# Nanobody design review: an IF5A C-terminal domain-containing protein

The target is the translation elongation factor IF5A C-terminal domain-containing protein of *Hortaea werneckii*, possibly a single domain of it.

Target sequence: MLGPVFKQYRVLDLRDDGRVVAMTETGDVKQGLPVLDQSNLLNRLADSFADGRGSVRVLVINDEGRELAVDYKVVHGSRL

Starting nanobody (both chains are numbered sequentially): EVQLVESGGGLVQAGGSLRLSCVASGITISNLVLAWYRQPPGNERDWVATIFEERTYYADSVKGRFTVSRDNAKNTLYLQMNSLEPEDTATYYCWDFRNDIWGQGTLVTVSS

Predicted structure:
């Protein structure tokens, strides 16, 4: 929807090393997505995920097979 | 309240140029993923361009003719449209990933 290099994945878990476990739209699980080290993104993502008020989705850029989470949003209306 | 407001649409002859603006309020755009979409009359919204930091991405139909940019000081997203063709006629929308917010749209009409 945003162009060919952007994907949205649903966050399943945050690892102790700061990587994200997330599920693709097709149901595949990414075990360790790195998070862009900018604007306190990892801490904001962790706080939103821990809050549990909705589904957390990361926006992932795919640069020649290397995936990086560059932002996130909370989607209301999903059951937790 | 977060809002996006598009402007700059109008009537232009084929081969002409327009610059669209999308002014954001209630949010700072500097580190967001932002996009332009367009909806031709009677059709679905189609992706046009995306900007993230210094990276820009374009639909094949507009590549080389359109340029997306942002001015963080003015909190504004731009779409420079050159070499316009009648098939570019559409309502153009800006969109913000983080807040899932659309603007109201600005109409571009390209006459032959």
């Amino acid at each position: 929807m945003l162009g060919p290099v952007f994907k949205q994945y649903r966050v399943l878990d945050l690892r102790d090393d700061g990587r994200v476990v997330a599920m693709t739209e097709t149901g595949d699980v990414k075990q360790g997505l790195p998070v862009l080290d900018q604007s306190n993104l990892l801490n904001r993502l962790a706080d939103s995920f821990a809050d549990g008020r909705g589904s957390v989705r990361v926006l992932v850029i795919n640069d020649e097979g290397r995936e990086l989470a560059v932002d996130y949003k909370v989607v209301h209306g999903s059951r937790l | 309240e977060v809002q996006l407001v598009e402007s700059g649409g109008g009537l232009v002859q084929a081969g002409g140029s327009l610059r669209l603006s999308c002014v954001a309020s209630g949010i700072t755009i500097s580190n967001l993923v932002l996009a332009w979409y367009r909806q031709p009359p009677g059709n679905e919204r189609d992706w046009v361009a995306t900007i993230f930091e210094e990276r820009t991405y374009y639909a094949d139909s507009v590549k080389g003719r359109f340029t997306v940019s942002r001015d963080n000081a003015k909190n504004t997203l731009y779409l420079q449209m050159n070499s316009l063709e009648p098939e570019d006629t559409a309502t153009y929308y800006c969109w913000d990933f983080r807040n899932d917010i659309w603007g109201q749209g600005t109409l571009v009409t390209v006459s032959s």

None of these binders has been made or tested, and every structure and binding effect is a prediction.

1. F97→L + D100→Y, in the binder's CDR3, ranks far worse than the starting design, which remains the baseline. There, F97 lies against target Q8, L59, D71, Y72 and K73, and D100 forms a salt bridge with K73. The mutant has no reliable placement on the target. Losing the ring, the charge or both could be responsible.

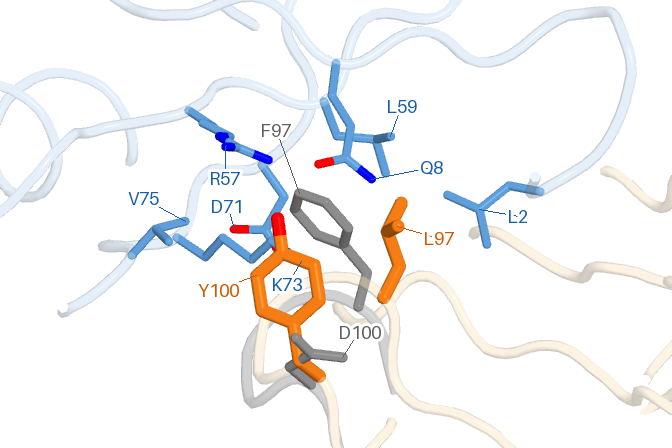
F97→L + D100→Y laid onto the baseline pose near target Q8, L59, D71 and K73, with old side chains gray, new ones orange and target residues blue. Only one of the repeated predictions is pictured each time, with dashes for its possible hydrogen bonds; the text goes by what most predictions agree on, which may be fewer bonds.

2. V33→N, in CDR1, is predicted to be harmful. Valine rests on target F6 and L59, and with asparagine the model cannot settle on a complex. A small polar amide is probably a poor partner for these hydrophobic side chains.

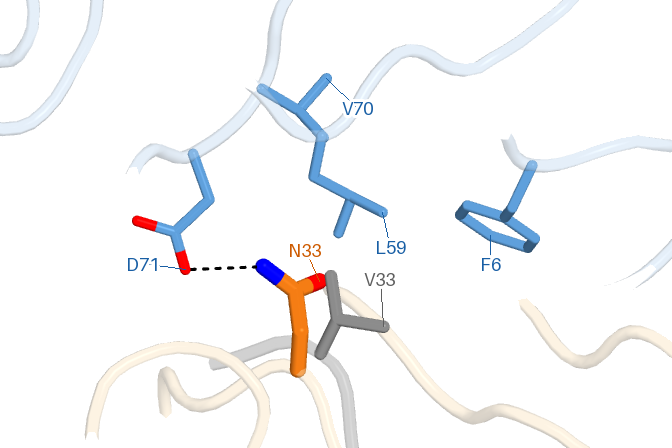
V33→N with target F6, L59, V70 and D71.

3. L32→K, also in CDR1, is disfavored by the calculation. Leucine only grazes target D71, and although lysine could in principle pair with that acid, no dependable binding mode emerges. So slight a contact does not explain the result.

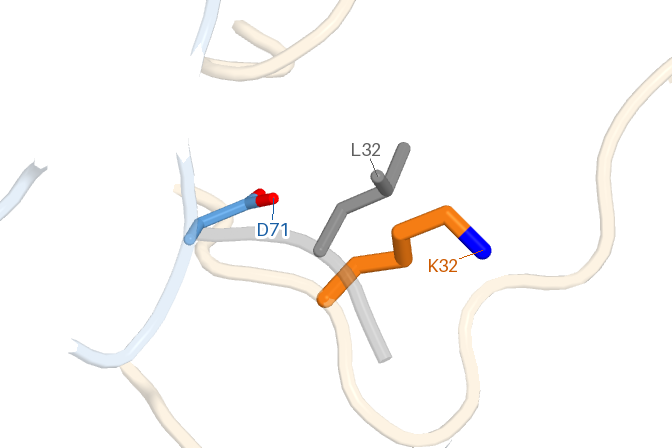
L32→K beside target D71.

4. F52→Y + F97→Y is less likely to bind, by the model. In the baseline, F52 of CDR2 contacts target V70, while F97 covers the strand surface around target L59 and Y72. Each replacement adds a hydroxyl, which can be costly to bury without a partner. The mutant's pose is uncertain, and either site could be the cause.

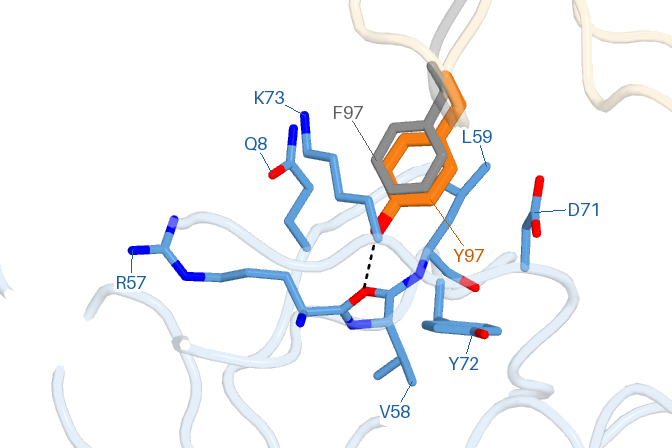
F97→Y with target Q8, L59, D71, Y72 and K73.

5. V33→L + F97→Y ranks worse. Leucine keeps the hydrophobic character that valine presents to target F6 and L59 but changes its shape, and the model finds no convincing fit. Both this mutant and the previous one contain Y97, which casts suspicion on its hydroxyl without isolating it.

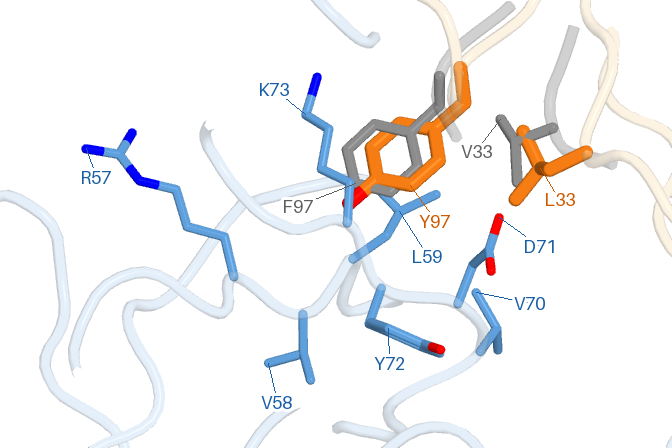
V33→L + F97→Y with target L59, V70, D71, Y72 and K73.

6. Y57→I, in CDR2, is predicted to be harmful. The tyrosine lies against target V5 and F6, whereas the isoleucine mutant cannot be placed with confidence. A short, branched side chain may be unable to cover this surface as a flat ring does.

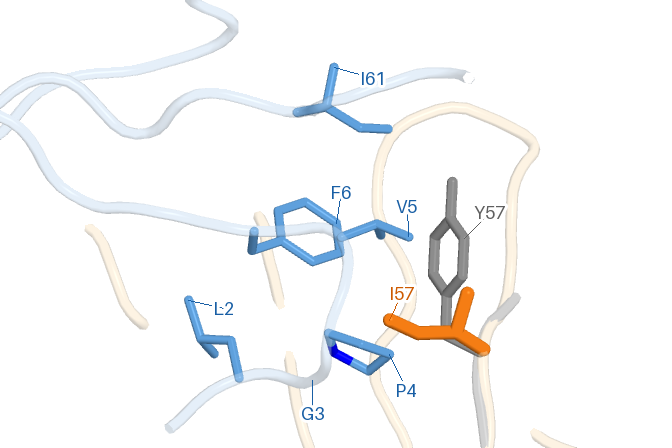
Y57→I laid onto the baseline pose near target P4, V5 and F6.

7. With R55→G + R98→A, the design is less likely to bind, by the model. R55 of CDR2 leans on target I61. R98 of CDR3 contacts target D71 and forms a salt bridge with it, though it also sits near the like-charged target R44. Removing both arginines leaves the complex ill-defined, suggesting that their combined contacts outweigh any repulsion.

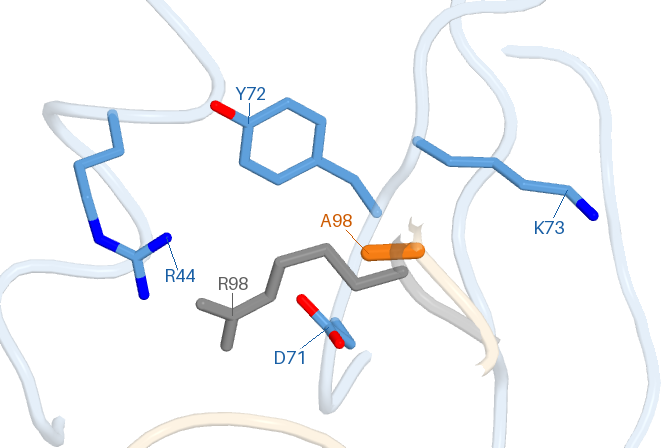
R98→A with target R44, D71, Y72 and K73.

8. The calculation strongly disfavors F97→E + R98→Y. The pair removes both the ring over target L59 and the salt bridge to target D71, and introduces an acid where it could repel D71. These are plausible causes, but there is no trustworthy pose in which to check them. The starting design is still the baseline.

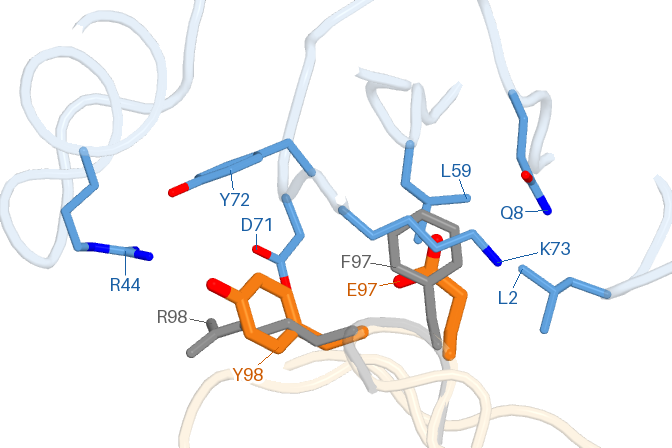
F97→E + R98→Y laid onto the baseline pose near target R44, L59, D71 and K73.

9. V33→Y is predicted to be very helpful and becomes the baseline. Tyrosine keeps valine's contacts with target F6 and L59, extends to target L2 and hydrogen-bonds to its backbone. Elsewhere, binder F52, Y57 and D100 gain packing against target F6, P4 and K73, respectively. Binder W47 and T50 lose their hydrogen bonds to the L2 backbone, and N31 loses its bond to target S39. The ring probably fills the hydrophobic site better while carrying a polar tip to the backbone, a reach that asparagine lacks.

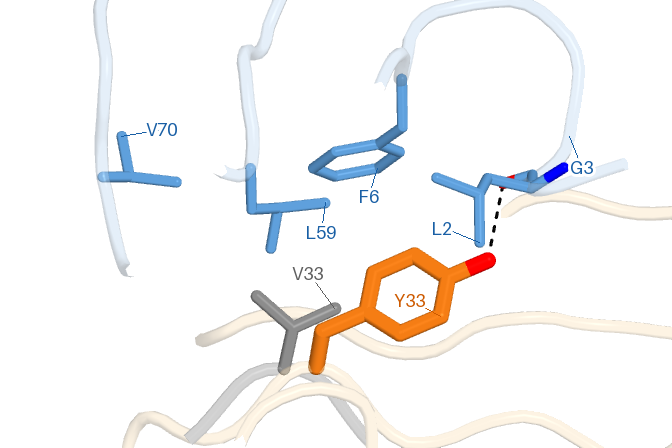
V33→Y with target L2, G3, F6 and L59.

10. L32→I + Y57→R ranks far worse than the Y33 baseline and has no well-defined pose. L32 makes only marginal contact with target D71, but Y57 now spans target P4, V5 and F6. Putting a charge on that nonpolar stretch is the likelier problem, in keeping with mutant 6, although the replacement at 32 may contribute.

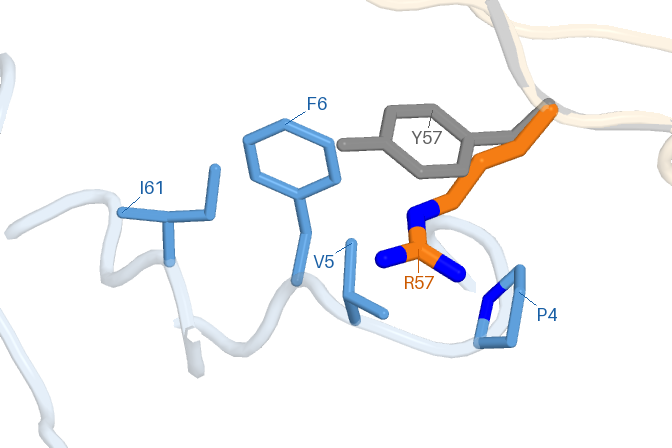
Y57→R laid onto the baseline pose near target P4, V5 and F6.

11. L32→F is much less likely to bind, by the model. As with lysine, the complex becomes uncertain, and leucine's faint contact with target D71 offers no explanation. L32 may instead help maintain the shape of CDR1.

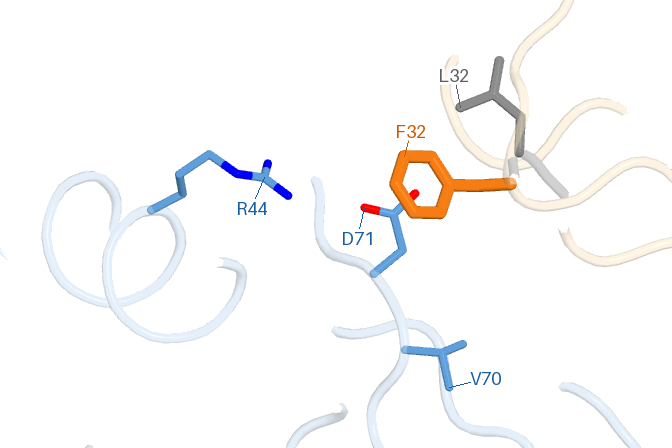
L32→F with target R44, V70 and D71.

12. F97→E is predicted to be very harmful. The baseline ring contacts target Q8, V58, L59, D71, Y72 and K73, while the glutamate mutant has no credible docked position. This replacement is therefore damaging even with binder R98 intact. Any attraction to K73 probably cannot repay the lost packing and the burial of a charge near D71.

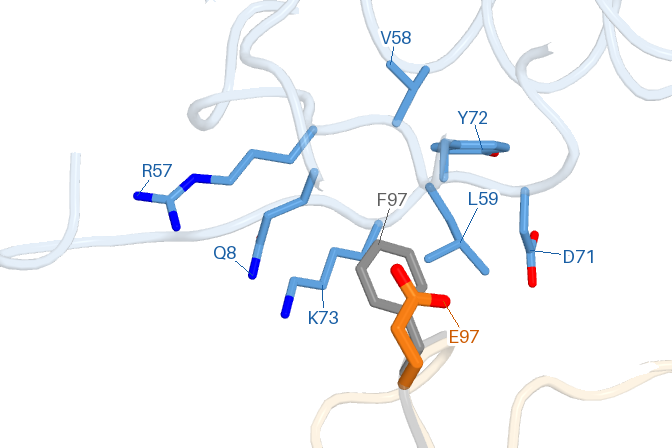
F97→E laid onto the baseline pose near target Q8, V58, L59, D71, Y72 and K73.

13. F52→W is strongly favored by the calculation and joins Y33 in the baseline. Tryptophan retains the contacts with target F6 and V70 and adds target I61. Its larger ring system appears to cover this hydrophobic patch more fully than phenylalanine does.

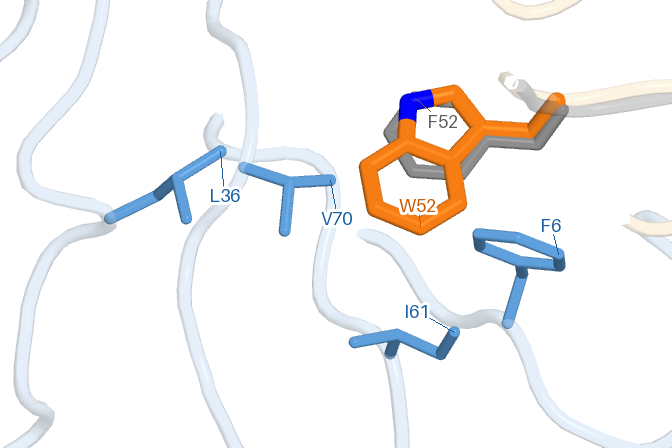
F52→W with target F6, L36, I61 and V70.

14. Y33→L + W52→F ranks far worse, so Y33 and W52 stay. Leucine still touches target F6 and L59 but gives up the packing and backbone hydrogen bond at target L2, and phenylalanine no longer reaches target I61. Binder F97 and D100 also lose packing on target V58 and K73, respectively. Binder T50 regains its bond to the L2 backbone and contacts F6, and binder R98 is no longer close to target R44, but these changes seem insufficient to make up for the two smaller side chains.

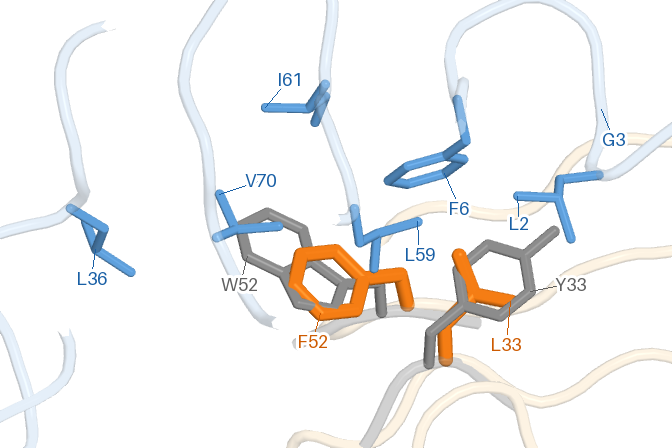
Y33→L + W52→F with target L2, F6, L59, I61 and V70.

15. R55→D + D100→A is strongly disfavored by the calculation, and the model cannot position it reliably. A short acid replaces the long side chain lying on target I61, while alanine cannot keep D100's salt bridge to target K73. Either loss could matter, since neither position is changed alone.

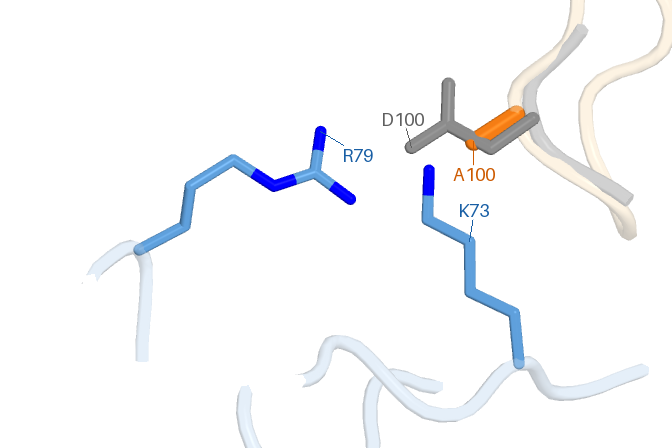
D100→A laid onto the baseline pose near target K73 and R79.

16. N31→D + F97→W is predicted to be helpful, and both replacements enter the baseline. N31 has no steady target contact by this stage, and D31 only brushes target D71. W97 keeps phenylalanine's contacts with target Q8, V58, L59, Y72 and K73 and adds L2, R57 and D71. It also hydrogen-bonds to Q8 and makes a backbone hydrogen bond with K73. Meanwhile, binder Y33 shifts its hydrogen bond from the target backbone at L2 to G3, R98 is no longer close to target R44, and D100 stops packing on K73. The contacts point to tryptophan as the main contributor, but no mutant separates it from D31.

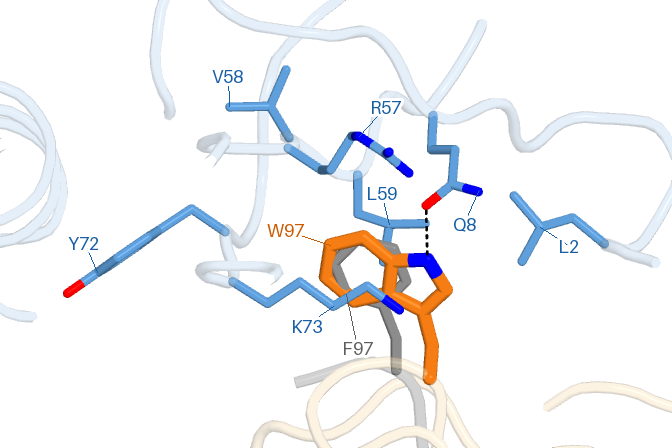
F97→W with target L2, Q8, R57, V58, L59, Y72 and K73.

The best design overall carries N31→D + V33→Y + F52→W + F97→W. It ranks far better than the start, and its predicted interface is confident.

Final nanobody: EVQLVESGGGLVQAGGSLRLSCVASGITISDLYLAWYRQPPGNERDWVATIWEERTYYADSVKGRFTVSRDNAKNTLYLQMNSLEPEDTATYYCWDWRNDIWGQGTLVTVSS

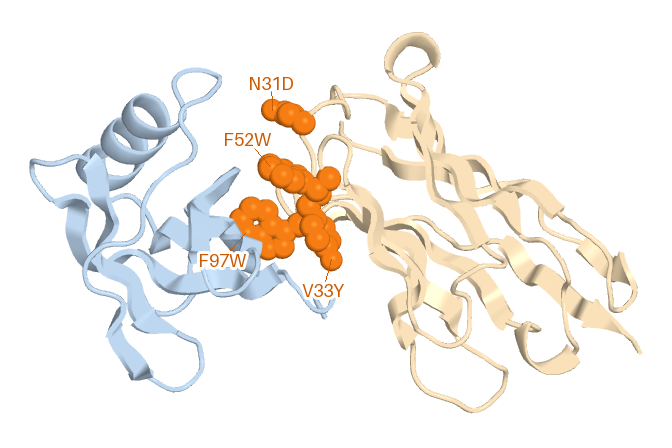
The final complex, with the target pale blue, the binder pale orange and the side chains that differ from the start as orange spheres.

The predictions favor large aromatic side chains across the target's strands and N-terminal segment, carried by binder positions 33, 52 and 97. At 33, they favor tyrosine, which covers target L2, F6 and L59 and hydrogen-bonds to the nearby backbone. At 52, they favor tryptophan, which in the final complex spans target F6, L36, I61 and V70. At 97, the best design has tryptophan, combining broad packing around target L59 and Y72 with hydrogen bonds to Q8 and K73.

Around this core, the predictions favor keeping binder Y57 against target V5 and F6. Binder Y37, W47, W95 and W102 together hold target M1 through P4, though none was varied. Binder R55 and R98 form salt bridges with target D63 and D71 in the final complex and appear worth keeping, on evidence from paired replacements only. The same limit applies to binder D100, whose bridge to target K73 is seen in earlier baselines.

In the binder, the predictions argue against asparagine at 33, glutamate at 97, loss of the ring at 57 and replacement of L32, despite its minimal contact. Leucine at 33 or 97 and tyrosine at 52 or 97 are also suspect, although they appear only in double mutants.